# A helical minibinder against the phage terminase subunit Nu1

The starting design is a 67-residue minibinder with three helices. It lies against a helical surface of its target, the Nu1 subunit of a phage terminase (a DNA packaging protein) from Xanthobacter.

Target sequence: MTETLFTNELTADQLAAFLGVTPKTIRNHAERGVVVRSGRGKYLLAESIRNMLAEARKGSRTNDLHREQLALVREKRRAAELRNAEAEGRVIDLTEAEAVVDAIVATFRVGLDSLPAKTTRDVSLRKAIKAEADAILLAASRKFAALAGTHNNETMMETDNDE

Starting design: SDEERKREIIAKMYFIYGILVALTGDPKEALEIFRAIFEEKVKETGSEVLRELLDRFLEQVERELNA

Folding the sequences together gives this model.
Amino acid sequence: MTETLFTNELTADQLAAFLGVTPKTIRNHAERGVVVRSGRGKYLLAESIRNMLAEARKGSRTNDLHREQLALVREKRRAAELRNAEAEGRVIDLTEAEAVVDAIVATFRVGLDSLPAKTTRDVSLRKAIKAEADAILLAASRKFAALAGTHNNETMMETDNDE
Amino acid sequence: SDEERKREIIAKMYFIYGILVALTGDPKEALEIFRAIFEEKVKETGSEVLRELLDRFLEQVERELNA
Repeated sequence: MTETLFTNELTADQLAAFLGVTPKTIRNHAERGVVVRSGRGKYLLAESIRNMLAEARKGSRTNDLHREQLALVREKRRAAELRNAEAEGRVIDLTEAEAVVDAIVATFRVGLDSLPAKTTRDVSLRKAIKAEADAILLAASRKFAALAGTHNNETMMETDNDE
Repeated sequence: SDEERKREIIAKMYFIYGILVALTGDPKEALEIFRAIFEEKVKETGSEVLRELLDRFLEQVERELNA
């Protein structure tokens, strides 16, 4: 009797399959407000279709007339191309900066991790040196959380390989 | 977002600085070493983003050391 209520609430995968798109496209449309969320990971079919049709209808009306719109479209496209080129340059620069910092972090971590073996073959001394190196890394992690104002001390120990 | 990535990079700078503080036992000496390392990298790469992030980091830490 009420089985139709579940058909209107779909996951991203189900809605993507229904519309012939990818789940990423569904999430993108949800961020724009076109695809309507009803809860975590749930989307409303009827409301989303209605919004998509309304958006498509707006696009149709812009085709009504105007050759002089071609000049505006060219200008908007060129402006968008310039903004995209600037954004790509910033993304490249940011990725390069991140790589420099990551390389330095890796150098210190590898260096500290390798100290016991590089220093001695004595098992007892290796354990002591490892304990000191681990203490340095732990102290650095805790001091950062305090100085940076981040609340992430537990995950810092678990994220050795995330950085 | 770009700002989230920048904050992550600055957090990594704090991690590096903390290692240097632990190794030297002196936050001011550690900052001098940190500055020398990163000023070299900014010069080598010419990265405006790395320059921005370094300046932001140094300003934050210098305020904390002088407080």

All structures and all judgments of binding here are computed rather than measured.

The binder's first helix makes most of the contacts. Its Arg5 and Lys12 form salt bridges with target Glu98, and Lys12 also pairs with target Asp102. Further along, Tyr14, Phe15, Ile16, Ile19 and Leu20 cover a largely nonpolar patch around target Val105, Phe108 and Phe144. Phe38 and Lys41 on the second helix, and Val49 and Leu50 on the third, flank the target between Asp93 and Ile104.

Each variant makes substitutions in the binder, starting from the best design so far.

## Along the first helix

The first variant changes alanine 11 to arginine, leucine 23 to methionine and lysine 41 to proline. Its predicted complex is about as tight as that of the starting design. Arg11 rests against target Phe144 and Met23 against target Ile136, while Pro41 keeps the contact with target Val100. The loss of the bridge from Lys12 to target Glu98 may offset these additions.

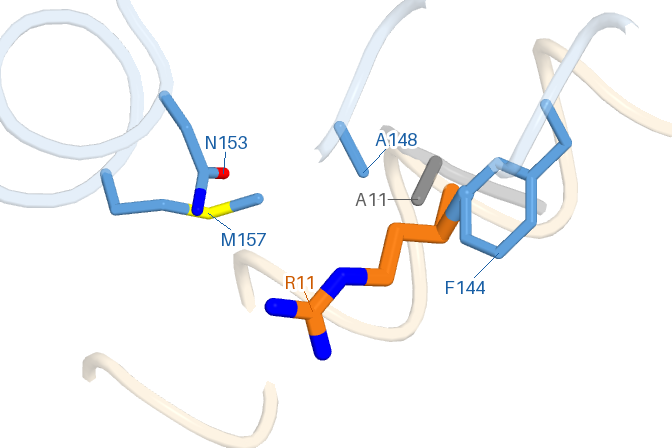
Alanine 11 to arginine near target Phe144 and Ala148, with the old side chain gray, the new one orange and target residues blue. The close-ups each come from a single predicted structure, whose polar contacts are dashed; the text follows the consensus of the predictions, so the two can differ.

Next, isoleucine 9 goes to leucine, phenylalanine 15 to leucine and isoleucine 16 to tyrosine. The predicted effect on binding is strongly negative, and the binder can no longer be placed reliably. Ile16 originally nestles against target Ile104, Val105 and Phe108, where a large, polar-tipped ring may not fit, but any of the substitutions could contribute.

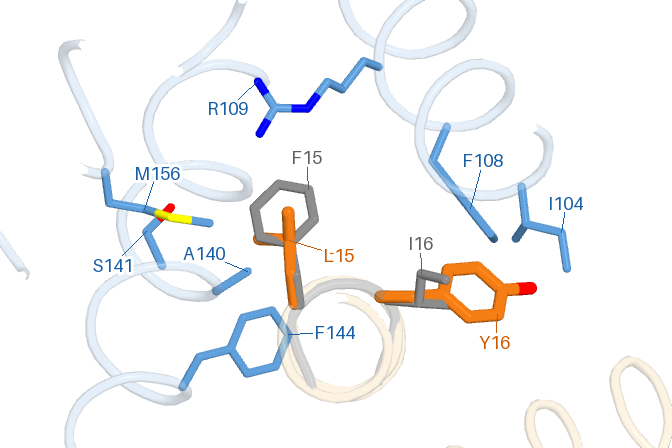
Phenylalanine 15 to leucine and isoleucine 16 to tyrosine, laid onto the earlier pose near target Ile104, Phe108 and Phe144.

With glutamate 8 to arginine, tyrosine 14 to histidine and tyrosine 17 to leucine, the modelled interaction is preserved. Arg8 removes a negative charge near target Glu98 but makes only glancing contact. His14 keeps target Leu147 while losing Phe144 and Ala148, and Leu17 stays clear of the target. This edge appears forgiving.

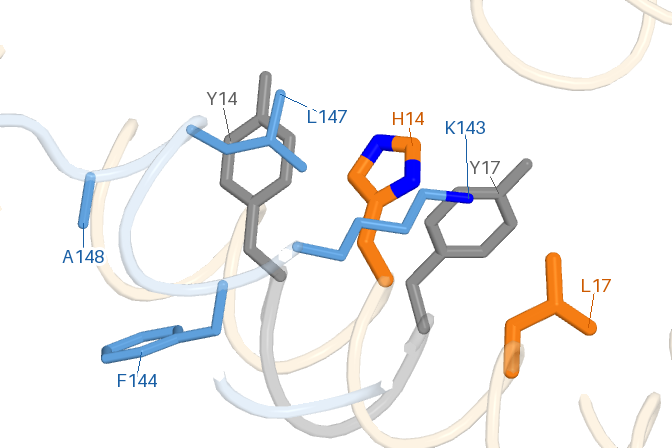
Tyrosine 14 to histidine and tyrosine 17 to leucine near target Phe144, Leu147 and Ala148.

## The nonpolar patches and their rim

Changing leucine 50 to alanine lowers the predicted affinity. Leucine spans target Ala97 and Val100, whereas alanine reaches only Ala97. Binder Phe38 also loses target Val101, although Met13 now touches it. This lone substitution suggests that the third helix needs a sizeable nonpolar side chain here.

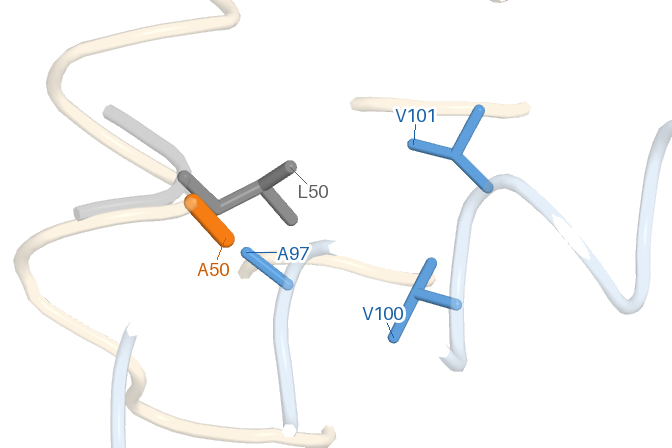
Leucine 50 to alanine near target Ala97, Val100 and Val101.

Phenylalanine 15 to tyrosine is expected to make the binder neither tighter nor looser. The ring still lies against target Val105, Ala140, Ser141 and Phe144. It gains a hydrogen bond to target Arg109 and loses contact with target Leu137, apparently an even trade.

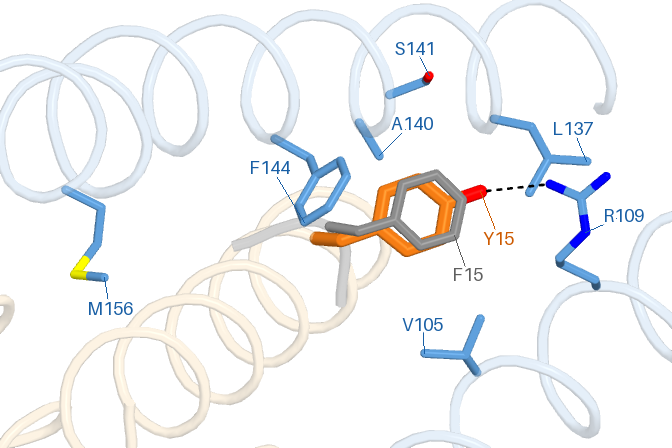
Phenylalanine 15 to tyrosine among target Val105, Arg109, Leu137 and Phe144.

If aspartate 2 becomes glutamate, the starting design is matched in predicted binding. The longer acid gives up target Leu94 and forms a salt bridge with target Arg90. At an exposed helix end, competition from water may leave such a pair worth little.

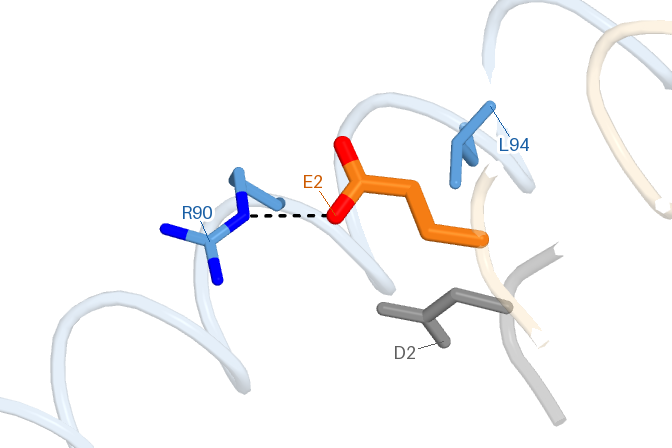
Aspartate 2 to glutamate near target Arg90 and Leu94.

## Around the target's Glu98 to Phe108 stretch

Another variant combines isoleucine 16 to glutamate, leucine 23 to glutamine and leucine 50 to isoleucine. The predicted complex is far looser, with no dependable binding geometry. Burying a charge against target Ile104, Val105 and Phe108 is a plausible cause, though the other substitutions cannot be excluded.

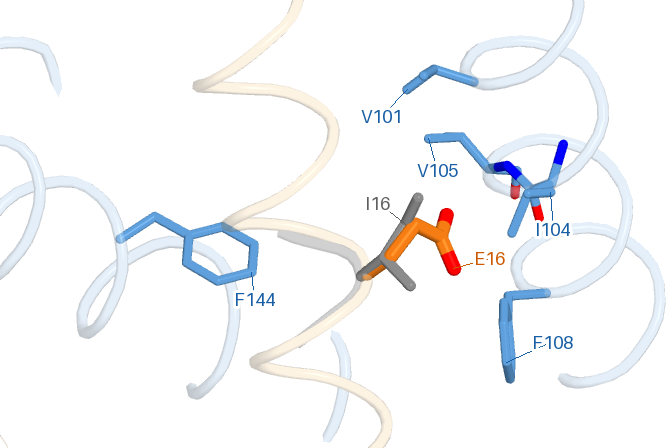
Isoleucine 16 to glutamate, laid onto the earlier pose near target Ile104, Val105 and Phe108.

Arginine 5 to leucine, lysine 12 to histidine and phenylalanine 38 to leucine together have a strongly negative effect on computed binding. The binder's position becomes uncertain. The variant gives up the basic side chains that pair with target Glu98 and Asp102, along with the ring against target Val101 and Ile104, and these losses cannot be separated.

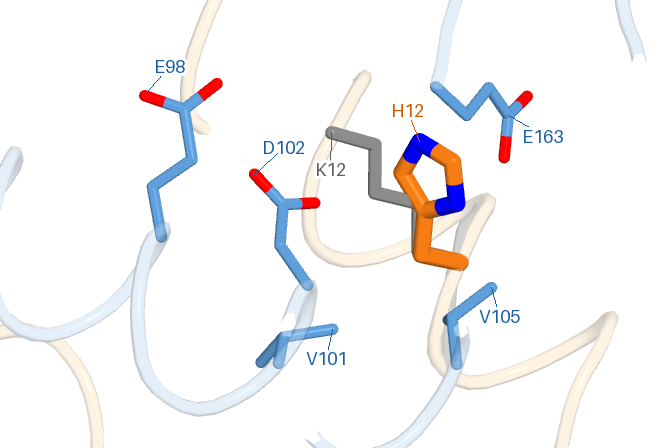
Lysine 12 to histidine, laid onto the earlier pose near target Glu98, Val101 and Asp102.

With isoleucine 16 to leucine, phenylalanine 38 to tyrosine and leucine 50 to isoleucine, the modelled interaction is greatly weakened. No trustworthy arrangement emerges to explain it. The substitutions are chemically mild, but all fall along the target's Ala97 to Phe108 face, so side-chain shape may matter there as well as hydrophobicity.

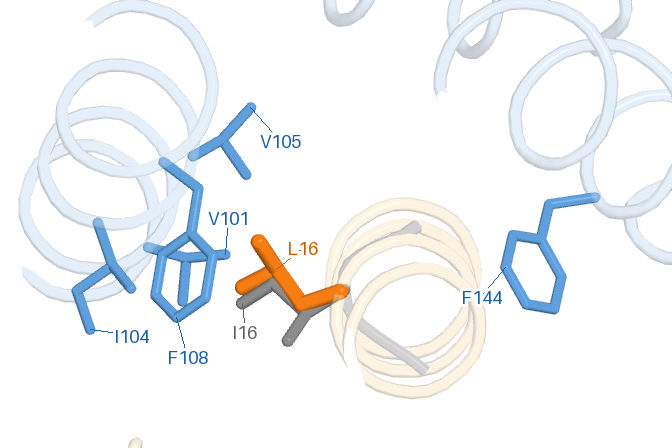
Isoleucine 16 to leucine near target Val101, Ile104, Val105 and Phe108.

The next variant takes arginine 5 to glutamate, lysine 12 to glutamate and glutamate 64 to arginine. Its computed affinity falls sharply, and its docking is unreliable. Position 64 has no lasting target contact to begin with, so the likelier cause is repulsion where acids now replace the partners of target Glu98 and Asp102.

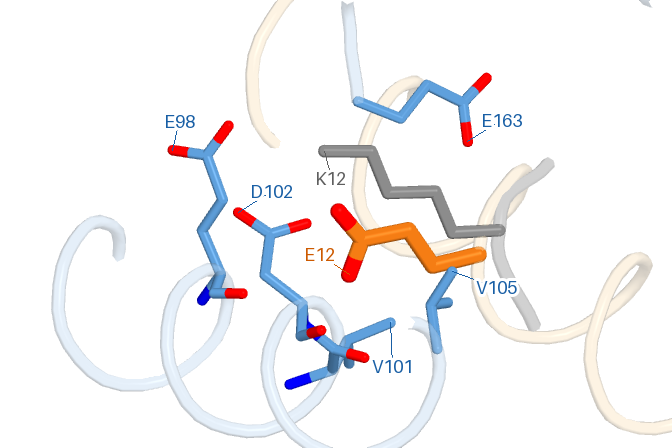
Lysine 12 to glutamate, laid onto the earlier pose near target Glu98 and Asp102.

Alanine 11 to isoleucine, tyrosine 14 to tryptophan and phenylalanine 38 to alanine leave the binder neither tighter nor looser in the prediction. Ile11 meets target Phe144 and Ala148, and Trp14 covers target Phe144 and Leu147. Ala38 no longer reaches target Val101 or Ile104. Either the ring at 38 is dispensable or the new packing compensates for it.

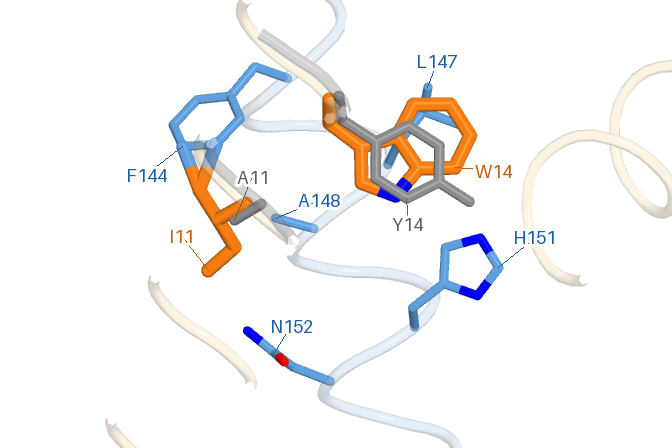
Tyrosine 14 to tryptophan and alanine 11 to isoleucine near target Phe144, Leu147 and Ala148.

## From target Arg90 to the Phe144 helix

If lysine 6 becomes glutamate, alanine 22 glycine and glutamate 48 lysine, the starting design is outperformed in predicted binding. Lys6 only grazed target Leu94, whereas Glu6 forms a salt bridge with target Arg90. Gly22 largely withdraws from target Ile136, and Lys48 brushes target Asp93. Elsewhere, Ile37 reaches target Phe108, and Lys12 gains target Phe144 while losing its bridge to Glu98. Better charge matching is a reasonable explanation, though no substitution is isolated. All three are carried forward in the new best design so far.

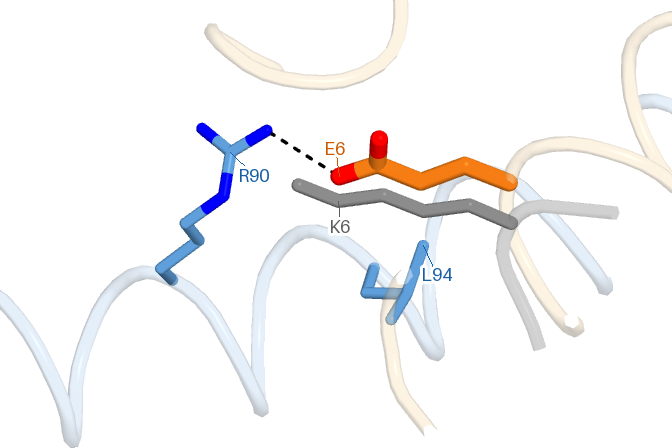
Lysine 6 to glutamate near target Arg90 and Leu94.

On this background come phenylalanine 15 to glycine, valine 49 to glutamate and leucine 50 to methionine. The predicted complex is far looser. Gly15 abandons nearly all of the ring's contacts, including target Val105 and Phe144, and may destabilize the helix. Glu49 loses target Arg90 and Leu94 and sits against the like-charged Asp93. Met50 retains target Ala97 and Val100, making it the least likely cause.

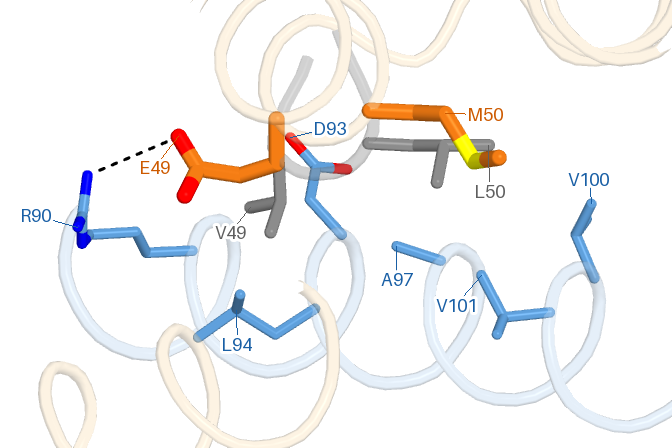
Valine 49 to glutamate and leucine 50 to methionine near target Asp93, Leu94, Ala97 and Val100.

Arginine 5 to lysine, phenylalanine 15 to tyrosine and lysine 48 back to glutamate have a neutral predicted effect. Lys5 keeps the bridge to target Glu98 without the hydrogen bond to target Thr95, and Tyr15 again bonds to target Arg109. Glu48 loses the faint contact with target Asp93, hinting that Lys48 contributes little.

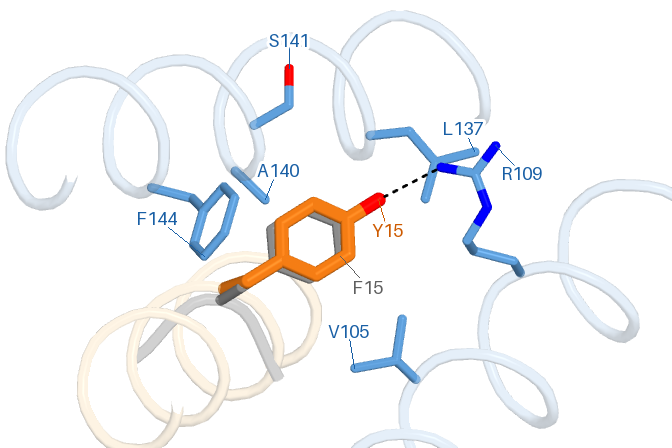
Phenylalanine 15 to tyrosine near target Val105, Arg109 and Phe144.

When aspartate 2 to glutamate is tried on this background, the modelled interaction is preserved. Glu2 now keeps target Leu94 while pairing with target Arg90. That arginine already has Glu6 as a partner, so another acid may add little.

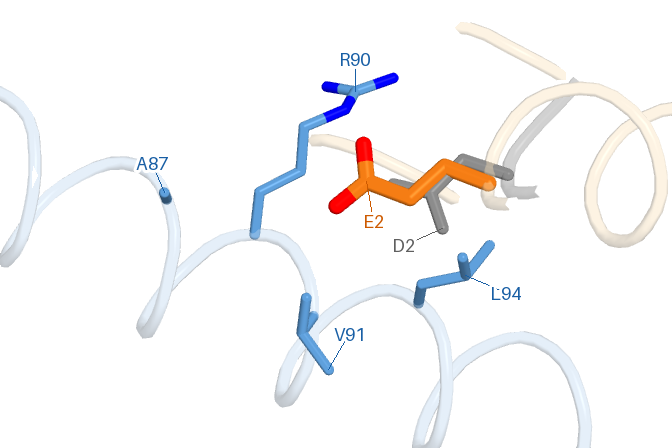
Aspartate 2 to glutamate beside target Arg90, Val91 and Leu94.

With lysine 12 to asparagine, computed affinity is on par with the best design so far. A hydrogen bond replaces the salt bridge to target Asp102, and the side chain adds target Val105 to its contacts with Val101 and Phe144. A positive charge here thus appears optional, at least while Arg5 remains.

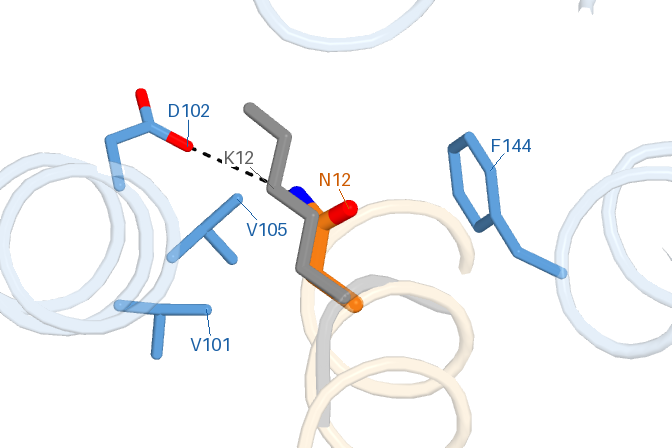
Lysine 12 to asparagine near target Val101, Asp102, Val105 and Phe144.

Phenylalanine 15 to leucine is predicted to make the binder neither tighter nor looser. Leucine holds target Val105 and Ala140 but loses Arg109, Ser141 and Phe144. Moderate nonpolar bulk seems sufficient. This also shifts suspicion for the earlier loss involving Leu15 toward its companions, Leu9 and Tyr16.

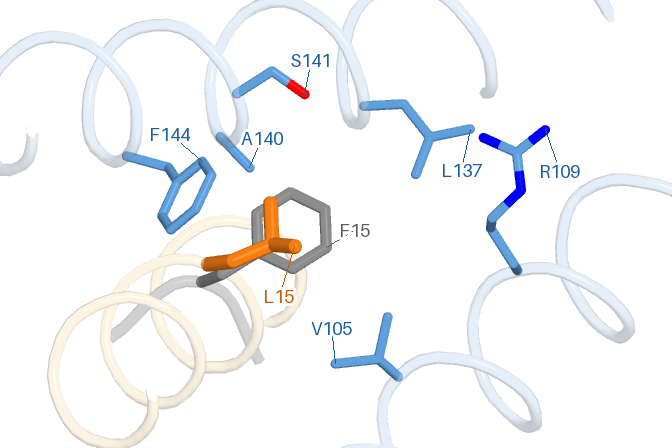
Phenylalanine 15 to leucine near target Val105, Ala140 and Phe144.

If glycine 18 becomes methionine, the best design so far is outperformed in predicted binding. Glycine scarcely reaches target Ala140, whereas methionine lies against both Ala140 and Lys143. The flexible nonpolar chain probably fills vacant space, and methionine also favors a helix more than glycine does. This lone substitution is carried forward.

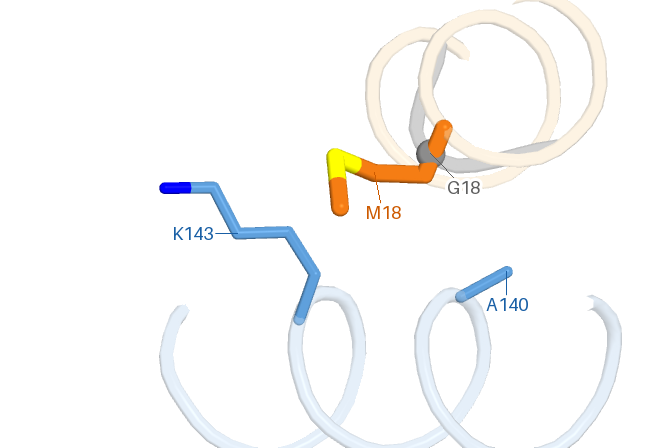
Glycine 18 to methionine near target Ala140 and Lys143.

A further variant has aspartate 2 to glutamate, glutamate 8 to arginine and glutamine 60 to glutamate. Its predicted complex is about as tight as that of the best design so far. Glu2 again pairs with target Arg90. Arg8 removes the like charge near target Glu98 but only skims that residue and Phe144, and position 60 remains off the interface.

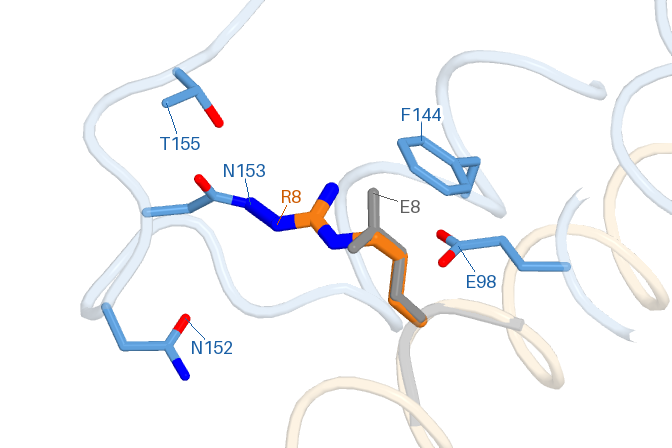
Glutamate 8 to arginine near target Glu98 and Phe144.

## The resulting interface

The best design overall carries lysine 6 to glutamate, glycine 18 to methionine, alanine 22 to glycine and glutamate 48 to lysine. It is predicted to bind far better than the starting design, and its interface is modelled with confidence.

Final design: SDEEREREIIAKMYFIYMILVGLTGDPKEALEIFRAIFEEKVKETGSKVLRELLDRFLEQVERELNA

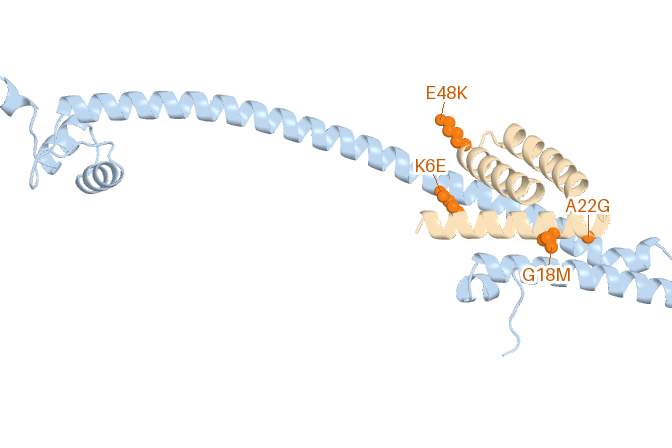
The final complex, with the target pale blue, the binder pale orange and side chains that differ from the start as orange spheres.

## What this target wants from a binder

The predictions favor a continuous nonpolar face. Binder Ile16, Ile19 and Leu20 cover target Phe108 and its surroundings. Isoleucine is the safest choice at 16, since every variant replacing it fares far worse, although each has other substitutions too. Position 15 accepts phenylalanine, tyrosine or leucine against target Val105 and Ala140. The clearest evidence from single substitutions supports methionine at 18, against target Ala140 and Lys143, and leucine over alanine at 50, against target Ala97 and Val100.

Around this face, the predictions favor matched charges: an acid at 6 for target Arg90, arginine or lysine at 5 for target Glu98, and lysine or asparagine at 12 for target Asp102. Binder positions 2, 8, 11 and 14 tolerate the substitutions tried, without evident gain.

The combinations to avoid put acids opposite the target's acidic residues, bury a charge at 16, strip the side chain from 15, or reshape several central contacts at once.